# An antibody against an archaeal FeS cluster biogenesis domain

The surface our antibody covers is a charged helix and the loops near it, on an FeS cluster biogenesis domain-containing protein from an Archaeoglobales archaeon. Structures and binding outcomes here are all computed predictions, not measurements.

The target sequence: MLISEKAVEYLRENSIKEIRLSLFFDCSIKIKIELRKETSGQGIDFGGINVIADEDTLLFLEGLVIDVDLSNGGLIFRPE

The starting antibody Fv: VH: EVQLQESGPSLVKPSQTLSLTCSVTGDSVADDQWSWIRKFPGNKLEYMGYIWDDGRTTYHPSLKSRISITRDTSKNQYYLQLNSVTTEDTATYYCARYGGDYWGQGTSVTVSS VL: DIVLTQSPATLSVTPGDSVSLSCRASQSVDELLHWYQQKSHESPRLLIKYADNRMSGIPSRFSGSGSGTDFTLSINSVETEDFGMYFCQQSYRGRTTFGGGTKLEIK

Numbering is sequential along each chain. The target's helix presents E5, K6, E9, R12 and E13, with S15, K17 and L70 nearby. Each mutant is built on, and compared with, the current lead, initially the starting Fv.

## 1. Heavy-chain Y98V, light-chain Y50F and Y92V

These swaps are predicted to impair binding severely. In the lead, Y98 in CDR-H3 hydrogen-bonds to target E9, Y50 in CDR-L2 hydrogen-bonds to E13, and Y92 in CDR-L3 rests against E5. The mutant loses these tyrosines together and has no reliable pose, so we cannot apportion blame.

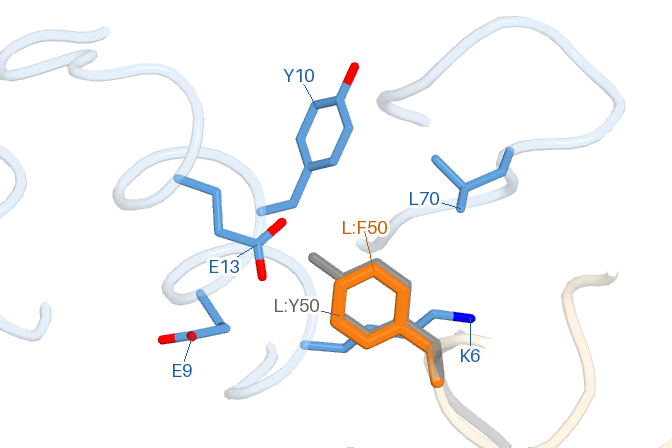
Light-chain Y50F overlaid on the earlier pose near target K6, E13 and L70, with the old side chain gray, the new orange and target residues blue. These views use one predicted model apiece and draw its polar contacts as dashes; only those that persist from model to model count as bonds in the text.

## 2. Heavy-chain Q33H and W52L, light-chain R93L

The modelled interface deteriorates sharply. Q33 in CDR-H1 normally hydrogen-bonds to target S15, W52 in CDR-H2 lies against R12, and R93 in CDR-L3 pairs with E5. Leucine cannot make that salt bridge, but with the mutant's placement uncertain, this is only one possible cause.

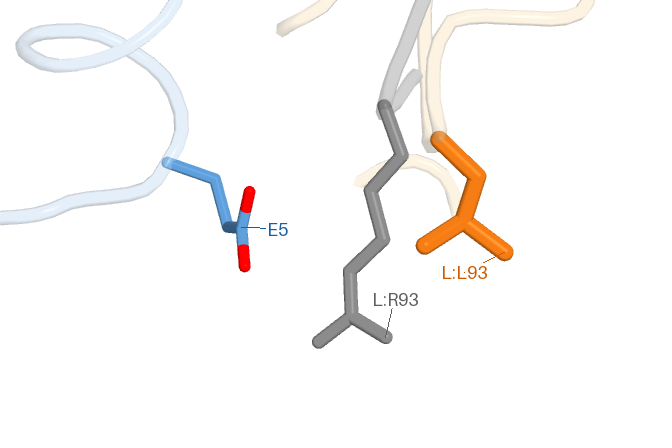
Light-chain R93L beside target E5, overlaid on the earlier pose.

## 3. Heavy-chain Y98W, light-chain K49N and G94D

This mutant is a far poorer predicted binder, with no dependable pose. Tryptophan lacks Y98's hydroxyl, and framework K49 gives up the charge that pairs with target E13. In CDR-L3, aspartate may also bring an unwelcome negative charge near E9.

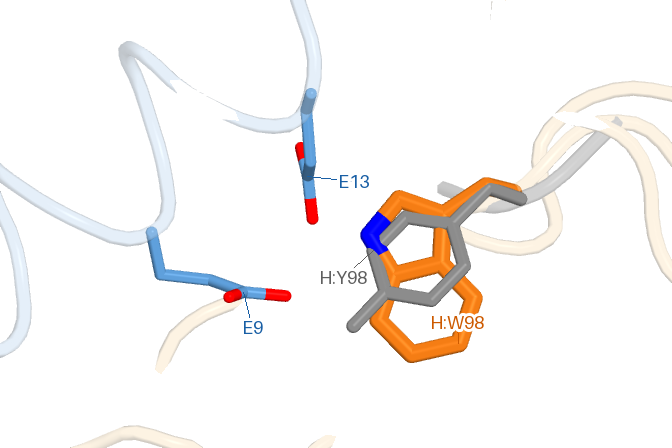
Heavy-chain Y98W near target E9 and E13, overlaid on the earlier pose.

## 4. Heavy-chain D32Q, W52E and G99S

The predicted effect is positive, and this mutant becomes the current lead. S99 in CDR-H3 presses against target E13, which glycine only grazed. Q32 in CDR-H1 stays peripheral but removes a negative charge near E13. E52 trades tryptophan's packing on R12 for a glancing contact.

Heavy-chain Q33 switches its hydrogen bond from S15 to the R12 backbone, and light-chain S91 loses its bond to E9. Amid this rearrangement, no single swap earns the credit.

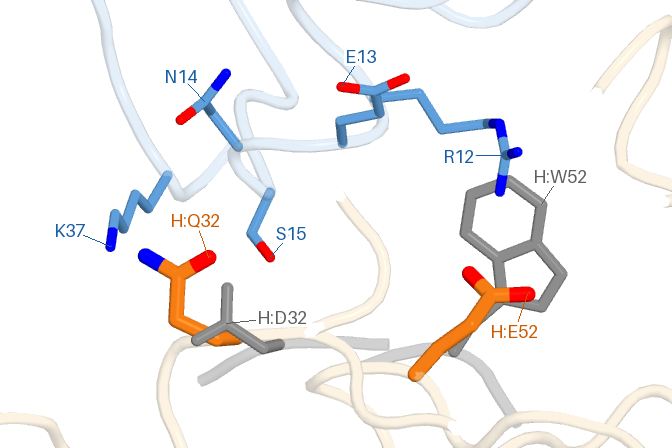
Heavy-chain D32Q and W52E with target R12, E13, S15 and K37.

## 5. Heavy-chain Q33Y, light-chain E31D and M55A

This combination scores far below the current lead and yields no trustworthy pose. Tyrosine may be too bulky where Q33 meets the target's R12 backbone, and a shorter acid in CDR-L1 may fall short of E31's salt bridge to K6. M55 in CDR-L2 only brushes L70 to begin with.

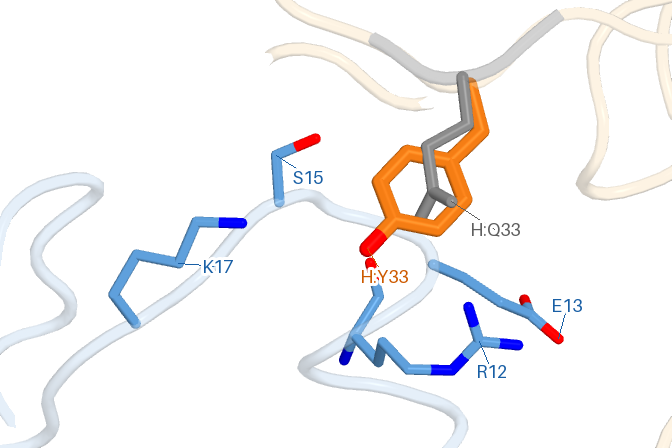
Heavy-chain Q33Y near target R12 and S15, overlaid on the earlier pose.

## 6. Heavy-chain Y98E, light-chain Y50F and G94T

The predicted effect is strongly negative, and the pose is unresolved. Glutamate at 98 would face target E9 and E13, inviting repulsion. Phenylalanine cannot keep Y50's hydrogen bond to E13, while threonine adds bulk near R12. Any of these could contribute.

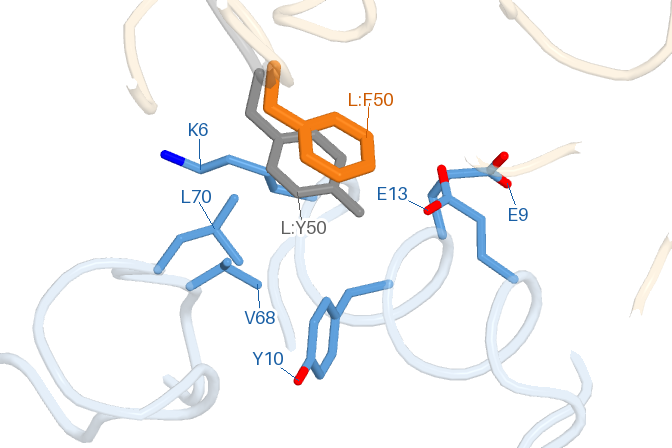
Light-chain Y50F among target K6, Y10, E13 and L70, overlaid on the earlier pose.

## 7. Light-chain N53Y

This lone swap is predicted to improve binding, and we carry it forward. In CDR-L2, asparagine both touches target L70 and hydrogen-bonds to its backbone. Tyrosine gives up the bond and keeps the packing, presumably offering leucine a broader nonpolar face. Heavy-chain Y98 also regains its packing against E9.

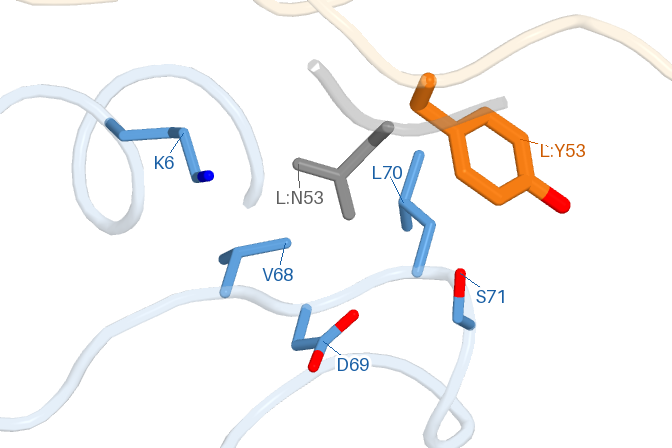
Light-chain N53Y beside target L70 and S71.

## 8. Light-chain Y53W, S91Y and R93Y

The mutant scores far below the current lead. Tryptophan enlarges the ring facing target L70, tyrosine replaces a small CDR-L3 serine near E9, and R93's salt bridge to E5 is forfeited. Crowding and lost charge pairing are plausible causes, though no reliable pose confirms either.

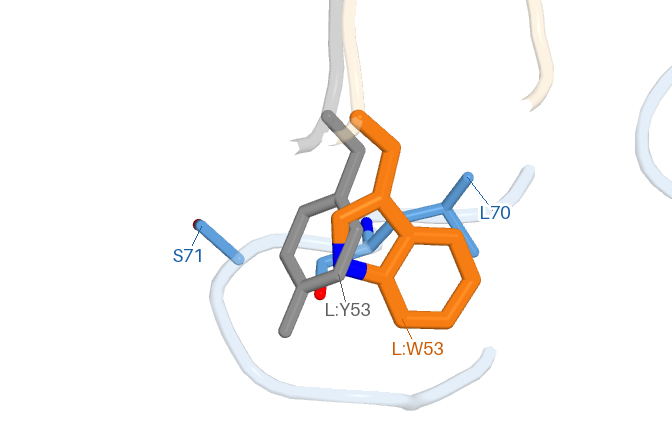
Light-chain Y53W with target L70 and S71.

## 9. Light-chain Y50K

Lysine here is predicted to impair binding greatly, leaving the pose uncertain. Y50 nestles against target K6, Y10 and L70 while hydrogen-bonding to E13. Lysine might pair with E13, but it lacks the ring and would bring positive charge near K6. This isolated swap suggests that the site prefers tyrosine's shape and neutral hydroxyl.

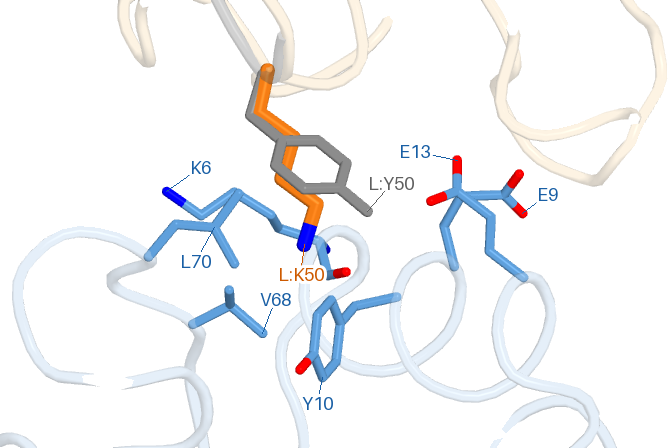
Light-chain Y50K among target K6, Y10, E13 and L70, overlaid on the earlier pose.

## 10. Heavy-chain Q32Y, light-chain Y53W and S91R

The modelled interface deteriorates. Yet R91 forms salt bridges with target E9 and E13, and W53 reaches S71 as well as L70. Y32 only skims S15, and light-chain Y50 loses its packing against Y10. These contacts do not readily explain the decline: added salt bridges guarantee nothing.

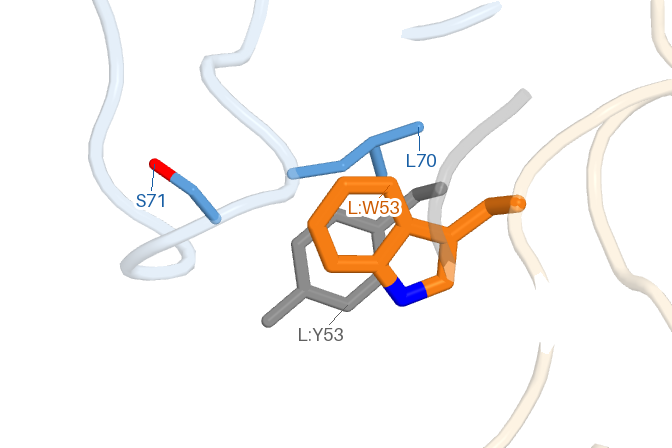
Light-chain Y53W next to target L70 and S71.

## 11. Heavy-chain Y50E and D53L, light-chain L32E

We get a much poorer predicted binder, in a different pose where none of the new residues holds a steady contact. L32 in CDR-L1 normally lies against target E5, K6 and E9, so glutamate there would probably be repelled by the acids. In CDR-H2, D53 surrenders its salt bridge to K17, and Y50 its faint contact with R12.

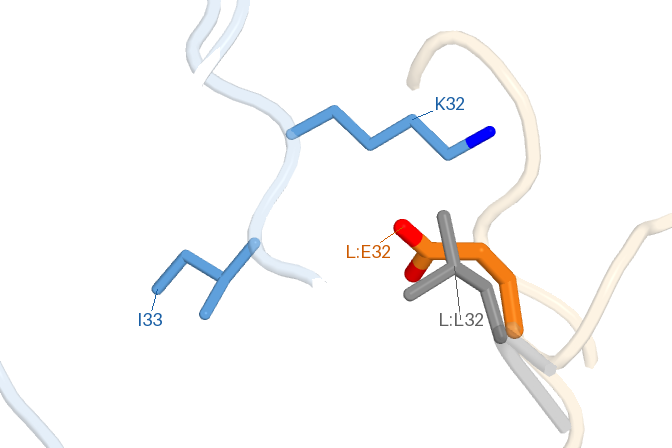
Light-chain L32E near target K32 and I33, with the old binder laid onto the new pose.

## 12. Heavy-chain Q33N and D53S, light-chain R95Q

The modelled interface improves, making this mutant the current lead. The shorter N33 hydrogen-bonds to both the target's R12 backbone and S15. S53 drops the salt bridge to K17, but neighbouring heavy-chain E52 and D54 now pair with that lysine. Position 95 in CDR-L3 has no steady contact before or after. The heavy-chain swaps look like the explanation, though neither is tested alone.

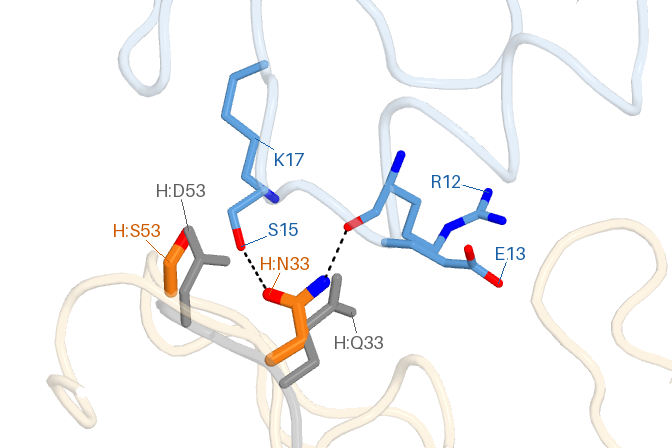
Heavy-chain Q33N and D53S with target R12, S15 and K17.

## 13. Heavy-chain E52L, light-chain D30Y and Y92I

The predicted effect is large and negative. L52 cannot keep the salt bridge to target K17. Y30 in CDR-L1 gains packing against E5, but I92 largely lets go of it. Light-chain E31 also loses its salt bridge to K6, and S91 its hydrogen bond to E9, so polar losses may outweigh the new packing.

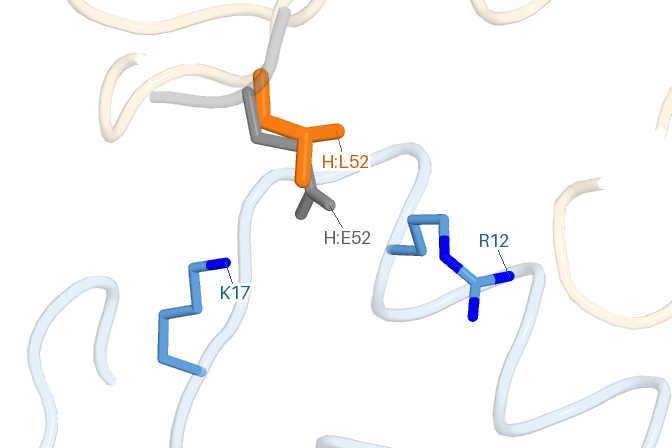
Heavy-chain E52L near target R12 and K17.

## 14. Light-chain T96I

Predicted binding is essentially unchanged, and we keep threonine. Neither side chain at this CDR-L3 position contacts the target steadily, which probably explains the indifference.

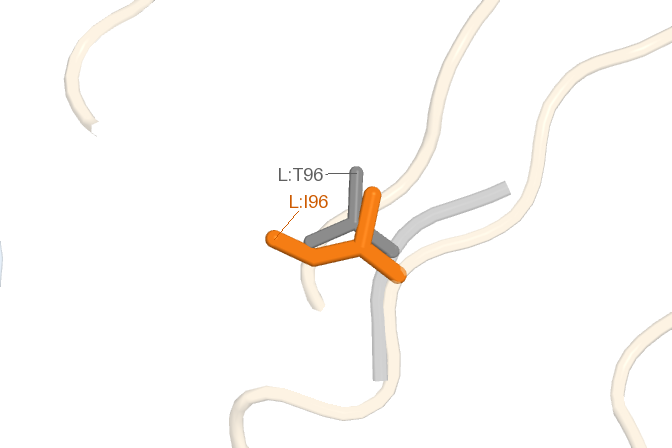
Light-chain T96I, with no target residue close enough to draw.

## 15. Heavy-chain Y50H and Y98R, light-chain S91A

This mutant scores well below the current lead, a large drop. R98 forms a salt bridge with target E9 but sits near the like-charged R12, and the tyrosine's packing is gone. A91 still touches E9 without hydrogen-bonding, H50 drifts out of contact with R12, and heavy-chain S99 loses its packing against E13. A neutral ring at 98 may suit these mixed charges better.

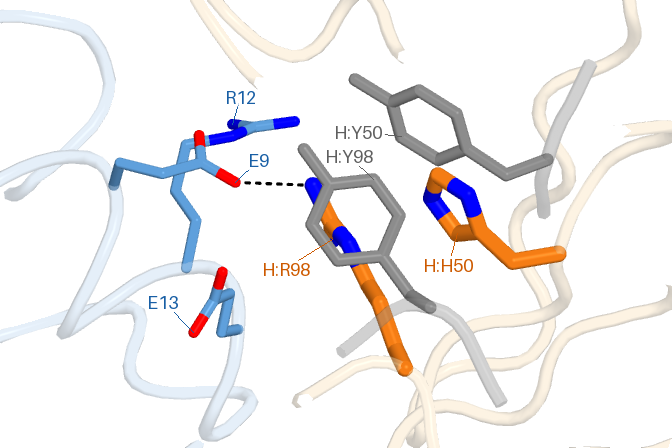
Heavy-chain Y98R and Y50H with target E9, R12 and E13.

## 16. Heavy-chain R56K

The predicted effect is about neutral, so arginine stays. R56 in CDR-H2 lies near the like-charged target K17, whereas lysine makes no steady contact. That repulsion apparently costs little.

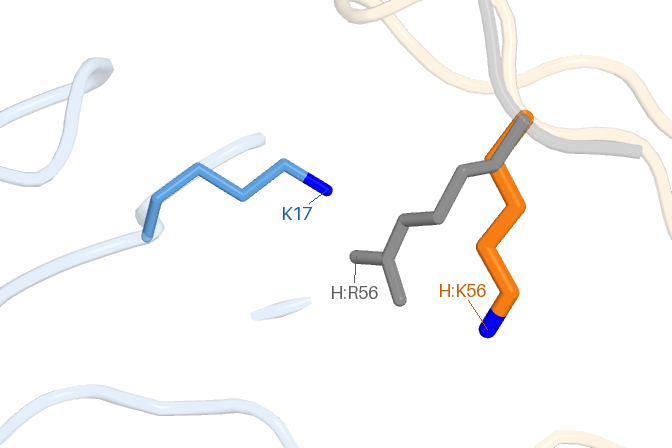
Heavy-chain R56K near target K17.

## What this target wants

The best design is mutant 12, a far better predicted binder than the start, with a confidently modelled interface. It carries heavy-chain D32Q, Q33N, W52E, D53S and G99S, and light-chain N53Y and R95Q.

Its sequence: VH: EVQLQESGPSLVKPSQTLSLTCSVTGDSVADQNWSWIRKFPGNKLEYMGYIESDGRTTYHPSLKSRISITRDTSKNQYYLQLNSVTTEDTATYYCARYSGDYWGQGTSVTVSS VL: DIVLTQSPATLSVTPGDSVSLSCRASQSVDELLHWYQQKSHESPRLLIKYADYRMSGIPSRFSGSGSGTDFTLSINSVETEDFGMYFCQQSYRGQTTFGGGTKLEIK

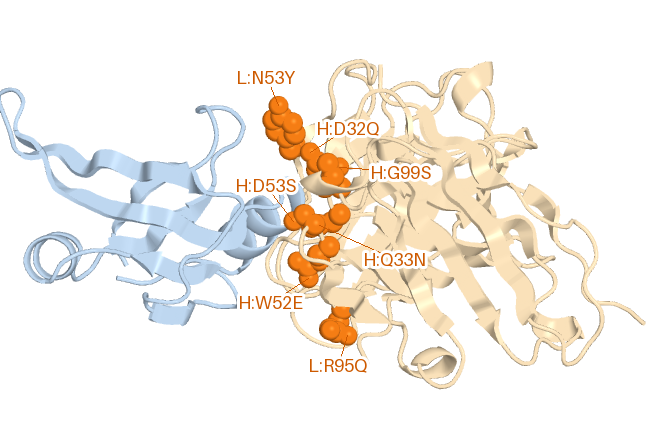
The final complex, target pale blue and binder pale orange, with side chains that differ from the start as orange spheres.

The predictions favor tyrosine at light-chain 50, bonding to target E13, and at light-chain 53, against L70. Single swaps support both; the remaining advice rests on contacts and combined swaps.

Along the helix, they favor heavy-chain Y98 and light-chain L32 and Y92 for packing, with small polar residues at heavy-chain 33 and 99 and light-chain 91. Charges belong opposite their partners: light-chain E31 with target K6, K49 with E13 and R93 with E5, and heavy-chain E52 and D54 with K17.

The modelled results argue against trading those packing residues for charges, putting bulk at light-chain 91, or dropping a salt bridge with no replacement at hand.